The target is the putative mRNA interferase YoeB from Bacteroidota.

Target sequence: MDIIYYDEALADIEFWKKSGNKTIQKKIQQLIIAILKDPYEGIGKPEPLKHDLSSLWSRRINREHRIIYQILNDALHIHSLRGHYK

Starting nanobody, numbered sequentially like the target rather than by an antibody scheme: QVQLQESGGGLVQAGGSLKLSCTASGLMFFLANMGWFRQIARKKREFVASIRAFSGRTNYLDSVKGRFIISRDDAKNTLYLQMNSLKPEDTAVYYCAATYPHGSLTSPDDYDYWGQGTQVTVSS

A model of the two together, with the target as the first chain:
Amino acid sequence: MDIIYYDEALADIEFWKKSGNKTIQKKIQQLIIAILKDPYEGIGKPEPLKHDLSSLWSRRINREHRIIYQILNDALHIHSLRGHYK
Amino acid sequence: QVQLQESGGGLVQAGGSLKLSCTASGLMFFLANMGWFRQIARKKREFVASIRAFSGRTNYLDSVKGRFIISRDDAKNTLYLQMNSLKPEDTAVYYCAATYPHGSLTSPDDYDYWGQGTQVTVSS
């Protein structure tokens, strides 16, 4: 399964690298591995987002930050890796 | 800032082997797709091999299949190219490249970050 990073996600990747926060970087790695294994169950409390009627899902990085993603056309689309989106 | 630094190039006789390394800093290496390219003077950079983040799926230029092995060590932020059964036509400057977006990974235009290159010279 290919991984596609949207522009916001690319900016978040740069943010987390510049932050030097190794705990968050390791958590992001673990969450992506888990999503690739099973997009809808696993670590990080996977939840569908229903506010915009999209097939977007969320998993928790920590209390403040989420990964927002979807599976589309047999690819993992990562929309963002920072912030709390509802 | 992203830095890619190649090492391991040199002079080797035909039939010999070299192992190239590329150390990366300033990027989340475990998210990055990586590739090796080579350039002979006055020619375009030629795709040699690529390896994807997570899946580890590899792709090779047909003329190096079975002779070259790409690998990565995410714990050391390092990309490798084991080059066996070297031929004079493998003589080139070898470049390490990295990118986060997906693609075929076989074109230089697919990659956002580049090393400065290491010379490989294969003599008869």
């Amino acid at each position: 399964m290919d991984i596609i990073y949207y522009d916001e996600a690319l900016a978040d990747i740069e943010f987390w690298k510049k932050s030097g926060n190794k705990t968050i970087q390791k958590k992001i790695q673990q969450l992506i591995i888990a999503i690739l294994k099973d997009p809808y169950e696993g670590i990080g409390k996977p939840e569908p987002l229903k506010h915009d009627l999209s097939s977007l899902w969320s998993r928790r990085i920590n209390r403040e930050h989420r990964i927002i993603y979807q599976i589309l056309n047999d690819a993992l689309h990562i929309h963002s890796l920072r912030g709390h989106y509802k | 800032q992203v830095q890619l630094q190649e090492s391991g190039g040199g002079l080797v006789q035909a039939g010999g082997s070299l192992k190239l390394s590329c150390t990366a800093s300033g990027l989340m290496f475990f998210l990055a797709n990586m590739g090796w390219f080579r350039q002979i003077a006055r020619k375009k950079r030629e795709f040699v091999a690529s390896i994807r983040a997570f899946s580890g799926r590899t792709n090779y230029l047909d003329s190096v299949k079975g002779r070259f092995i790409i690998s990565r060590d995410d714990a050391k932020n390092t990309l490798y190219l084991q080059m066996n059964s070297l031929k004079p036509e493998d003589t080139a400057v070898y470049y390490c490249a990295a990118t986060y977006p997906h693609g075929s990974l076989t074109s230089p235009d697919d990659y956002d970050y580049w090393g400065q290159g290491t010379q490989v010279t294969v003599s008869s």

All structures and binding outcomes here are computed predictions, not measurements.

Step 1. What happens when L27E puts a negative charge in the binder's CDR1 loop?

Result: The nanobody is far less likely to bind, by the model. Leu27 only grazes the target's Lys17, and with Glu27 the binder cannot be placed reliably. A nearby lysine evidently does not guarantee a useful salt bridge. The leucine may help shape the loop, though the contacts do not settle this.

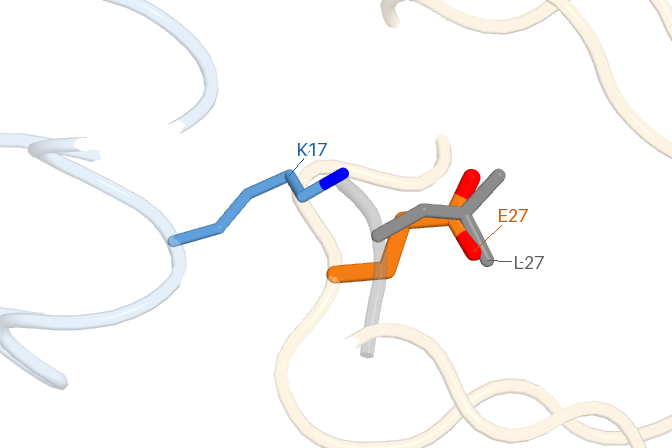
L27E beside Lys17, with the old side chain in gray, the new one in orange and target residues in blue. Only one of the repeated predictions is pictured each time, with dashes for its possible hydrogen bonds; only those that persist from model to model count as bonds in the text.

Step 2. How does L31W, a larger side chain in CDR1, fare?

Result: It is predicted to be very harmful. Leu31 rests against the target's Ile13, and Trp31 keeps that contact while reaching Ile28 and Leu81 of the target. However, the binder's Tyr100 loses its hold on the target's Tyr5 and Leu10. The bulky ring seems to gain its contacts at a neighbor's expense.

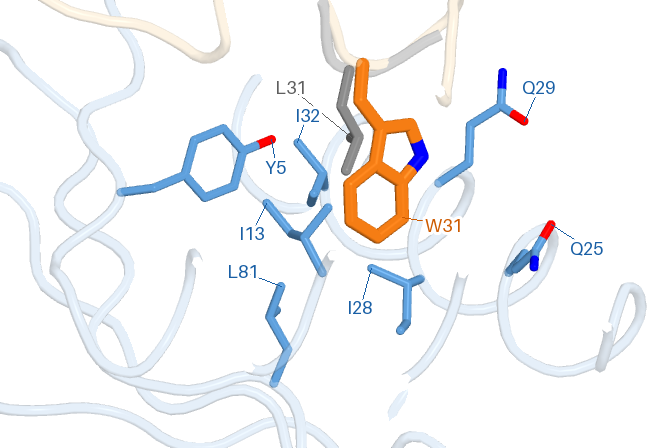
L31W among the target's Tyr5, Ile13, Ile28, Ile32 and Leu81.

Step 3. What does L31I do at the same position?

Result: The model makes this variant less likely to bind. Either residue meets the target's Ile13, and the backbone of the binder's Leu27 even gains a hydrogen bond to the target's Lys17. The contacts do not explain the decline, but isoleucine branches closer to the backbone and may fit less comfortably.

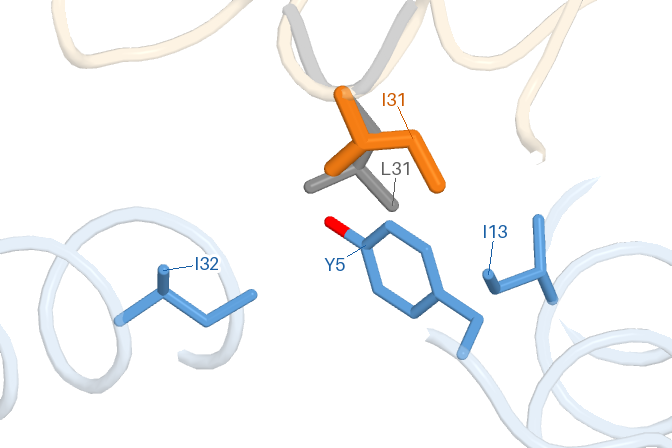
L31I with the target's Tyr5, Ile13 and Ile32.

Step 4. What follows when F30L replaces an aromatic ring in CDR1?

Result: The mutation is predicted to do considerable harm. Phe30 lies across Gln25 and Gln29 on a target helix, whereas Leu30 reaches only Gln29. The binder's Leu31 picks up the target's Gln29 and Ile32, and its Pro101 picks up Leu10, without making up the difference. A flat ring may suit this surface better than a branched chain.

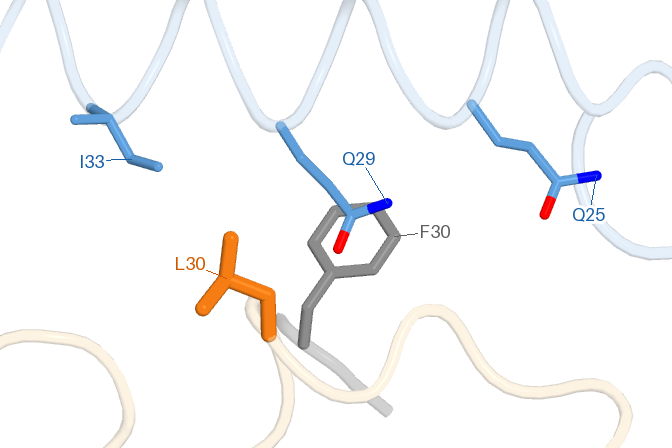
F30L near the target's Gln25, Gln29 and Ile33.

Step 5. How does the design respond to M28V in CDR1?

Result: By the model, it becomes much less likely to bind. Met28 stretches between the target's Ile13, Lys17 and Gln25, on two helices. With Val28, no dependable arrangement of the complex emerges. Valine is hydrophobic too, but is probably too short to span that space.

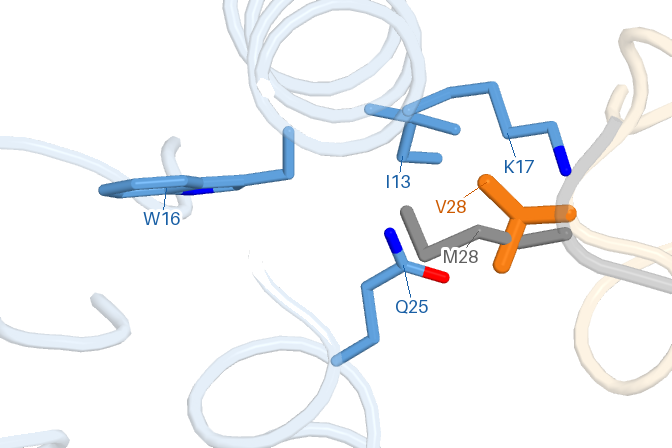
M28V with the target's Ile13, Trp16, Lys17 and Gln25.

Step 6. And what about M28L?

Result: This mutation is predicted to be helpful, and the variant becomes the parent sequence. Leu28 touches the target's Ile13, Lys17 and Gln25, just as methionine does, perhaps with less flexibility to give up. Elsewhere, the binder's His102 settles against the target's Ile3 and forms a backbone-to-backbone hydrogen bond with it, while the binder's Arg57 loses its salt bridge to the target's Asp2.

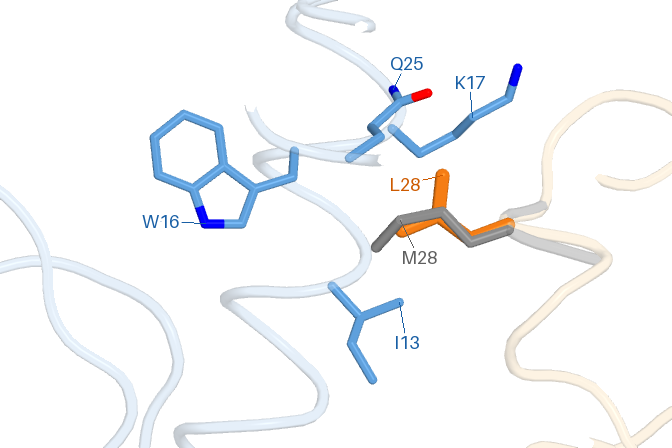
M28L with the target's Ile13, Trp16, Lys17 and Gln25.

Step 7. What is the effect of L28W on this parent sequence?

Result: The nanobody is more likely to bind, by the model, so Trp28 is carried forward. It gives up the target's Lys17, keeps Ile13 and Gln25, and adds Trp16, Ile28 and Gln29, with a hydrogen bond to Gln29. The broad indole probably fills the space between the helices better while supplying a polar group. Meanwhile, the binder's Phe30 trades the target's Gln25 for Ile33, and its His102 loses close packing with the target's Asp2 and Ile3.

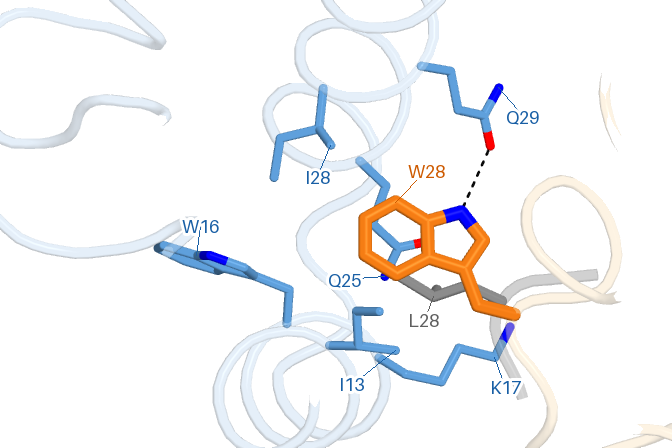
L28W among the target's Ile13, Trp16, Lys17, Gln25, Ile28 and Gln29.

Step 8. How does F54M play out in the binder's CDR2 loop?

Result: It is predicted to be harmful. Phe54 occupies a hydrophobic patch formed by the target's Ile3, Ile32, Ile33 and Leu36, of which Met54 retains only Ile32. The binder's His102 regains the target's Asp2, but a slender chain apparently cannot cover the patch as the ring does.

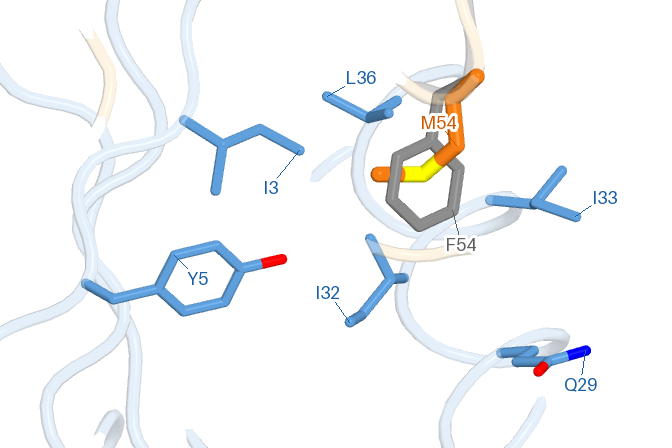
F54M at the target's Ile3, Ile32, Ile33 and Leu36.

Step 9. What comes of L27D in CDR1?

Result: The model finds the variant far less likely to bind. In the parent sequence, Leu27 hydrogen-bonds through its backbone to the target's Lys17. Aspartate has the same backbone atoms, yet the complex can no longer be modelled with confidence. Together with L27E, this suggests that the position tolerates an acid poorly.

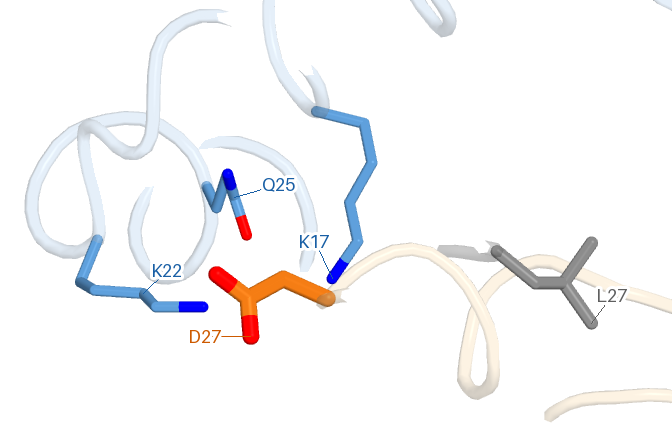
L27D laid onto the earlier design's pose, near the target's Lys17, Lys22 and Gln25.

Step 10. What does Y113R bring to the binder's CDR3 loop?

Result: The change is predicted to help, and Arg113 joins the parent sequence. Tyr113 makes only glancing contact with Glu14 on a target helix, whereas the long, positively charged arginine forms a salt bridge with it. That pairing is a plausible source of the gain. The binder's His102 also recovers its packing against the target's Asp2 and Ile3.

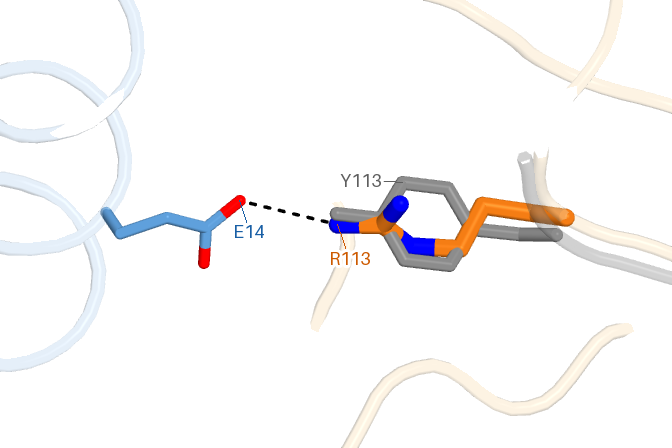
Y113R beside the target's Glu14.

Step 11. How does W28T compare with the parent sequence?

Result: It is much less likely to bind, by the model. Trp28's extensive packing and its hydrogen bond to the target's Gln29 give way to faint contacts with Ile13, Lys17 and Gln25. The binder's Phe30 also loses the target's Ile33. Like valine, threonine is short and branches near the backbone, so it probably leaves this site underfilled.

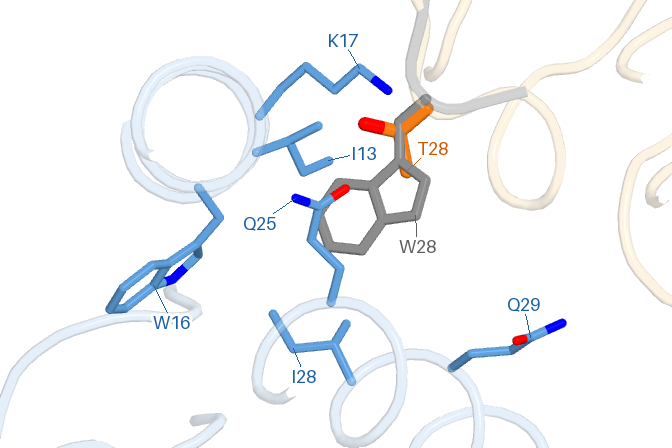
W28T among the target's Ile13, Trp16, Lys17, Gln25, Ile28 and Gln29.

Step 12. What happens when G26Q adds a side chain at the start of CDR1?

Result: The predicted effect is strongly harmful. Gly26 and Gln26 both merely brush the target's Lys17, so the contacts offer no explanation. Glycine can adopt backbone angles that other residues find costly, and the loop may rely on that freedom.

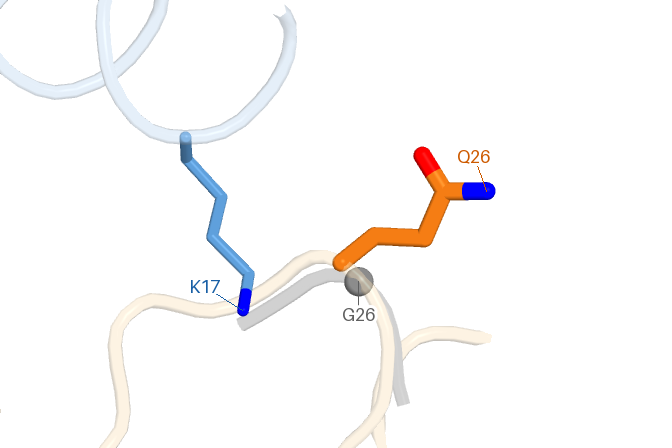
G26Q near the target's Lys17.

Step 13. How does L31I fare with Trp28 and Arg113 in place?

Result: As before, it is predicted to be harmful. Leu31 and Ile31 each contact the target's Ile13, leaving no visible cause. Seeing the same outcome in a second background strengthens the inference that leucine's particular shape matters here.

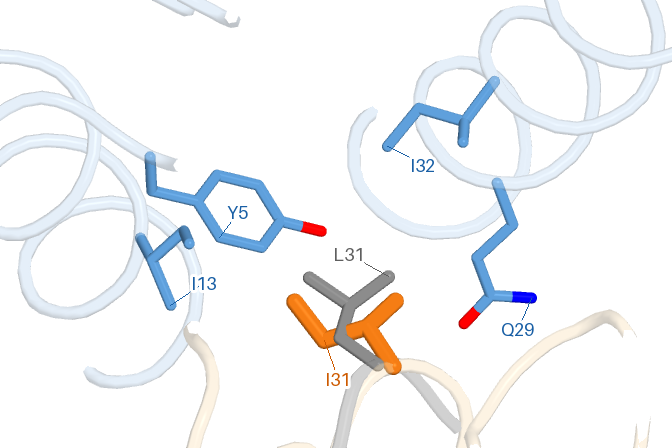
L31I with the target's Tyr5, Ile13, Gln29 and Ile32.

Step 14. What does the added hydroxyl of F30Y do?

Result: By the model, it leaves the nanobody far less likely to bind. Tyr30 lies against the target's Gln29 and Ile33 just as Phe30 does, so the contacts do not account for the drop. One possibility is that the hydroxyl is partly buried without a hydrogen-bond partner.

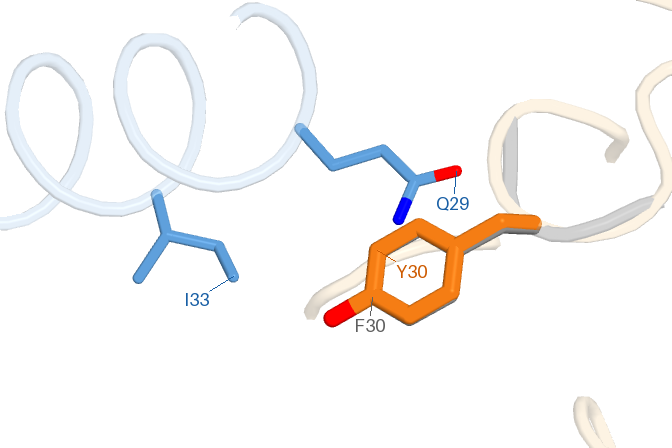
F30Y beside the target's Gln29 and Ile33.

Step 15. What is the outcome of Y100L in CDR3?

Result: The model predicts substantial harm. Tyr100 links Tyr5 on a target strand with Leu10 and Ile13 on a helix, and Leu100 keeps only the helix contacts. The binder's Trp28 also loses the target's Trp16, and its His102 loses both packing and the backbone hydrogen bond with the target's Ile3. The tyrosine seems to support the interface well beyond its own contacts.

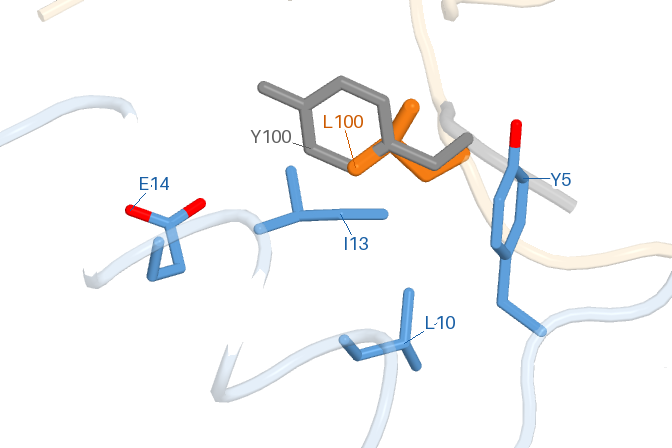
Y100L with the target's Tyr5, Leu10, Ile13 and Glu14.

Step 16. How does the binder take F54Y in CDR2?

Result: It becomes much less likely to bind, by the model. Tyr54 keeps the target's Ile33 and Leu36 but loses Ile3 and Ile32, and the binder's His102 loses its packing and backbone pairing with the target's Ile3. A restored salt bridge from the binder's Arg57 to the target's Asp2 does not compensate. The hydroxyl probably suits this nonpolar patch poorly and shifts the ring.

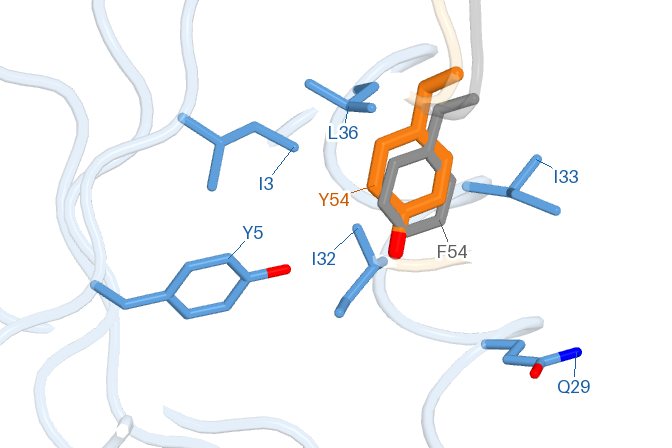
F54Y at the target's Ile3, Ile32, Ile33 and Leu36.

Step 17. What does F30L do in the current parent sequence?

Result: Here too it is predicted to be very harmful. Phe30 spans the target's Gln29 and Ile33, while Leu30 touches only Gln29, and the binder's Trp28 loses its hydrogen bond to that glutamine. Leucine may both cover less of the helix and disturb the neighboring tryptophan.

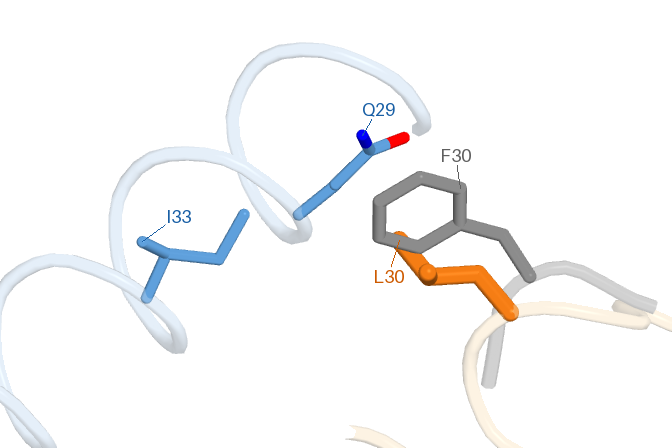
F30L beside the target's Gln29 and Ile33.

Step 18. What if F30G removes that side chain altogether?

Result: The variant is less likely to bind, by the model, though the setback is smaller than with leucine or tyrosine. Gly30 loses the target's Ile33 and scarcely reaches Gln29, while the binder's Arg57 regains its salt bridge to the target's Asp2. Size alone cannot explain this order. An ill-fitting side chain may cost more here than an empty space.

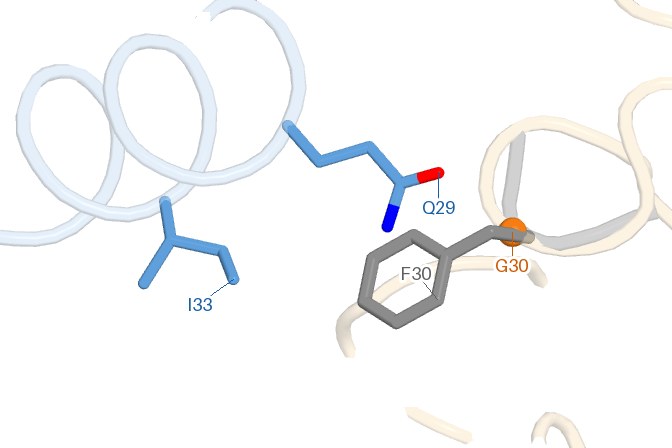
F30G beside the target's Gln29 and Ile33.

The best design overall carries M28W, reached by way of leucine, and Y113R. By the model, it is far more likely to bind than the starting nanobody, and its interface is predicted with confidence.

Final sequence: QVQLQESGGGLVQAGGSLKLSCTASGLWFFLANMGWFRQIARKKREFVASIRAFSGRTNYLDSVKGRFIISRDDAKNTLYLQMNSLKPEDTAVYYCAATYPHGSLTSPDDYDRWGQGTQVTVSS

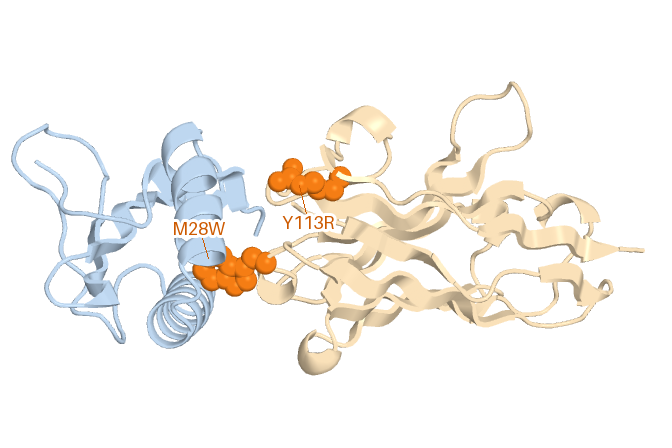
The final complex, with the target in pale blue, the binder in pale orange and the side chains that differ from the start as orange spheres.

Against this target, the predictions favor closely fitted aromatic side chains on a largely hydrophobic surface. Binder position 28 does best with tryptophan, which contacts the target's Ile13, Trp16, Gln25, Ile28 and Gln29 and hydrogen-bonds to Gln29. Phenylalanine is preferred at position 30, against the target's Gln29 and Ile33, and at position 54, in the patch of Ile3, Ile32, Ile33 and Leu36. The binder's Tyr100 ties together the target's Tyr5, Leu10 and Ile13, and its Leu31 also meets Ile13.

Polar contacts complete the modelled interface. The binder's Arg113 pairs with the target's Glu14, its Arg52 pairs with Asp2, and its His102 hydrogen-bonds to the backbone of Ile3. Of these binder positions, only 113 is tested by mutation.

The predictions disfavor short, branched residues at binder position 28, acids at 27, glutamine in place of Gly26, and tryptophan or isoleucine at 31. They also disfavor giving up the rings at 30, 54 or 100, or adding a hydroxyl to either phenylalanine. Extra contacts or a nearby opposite charge are not enough in themselves: the favored side chains fit their own sites while leaving the main contacts of their neighbors in place.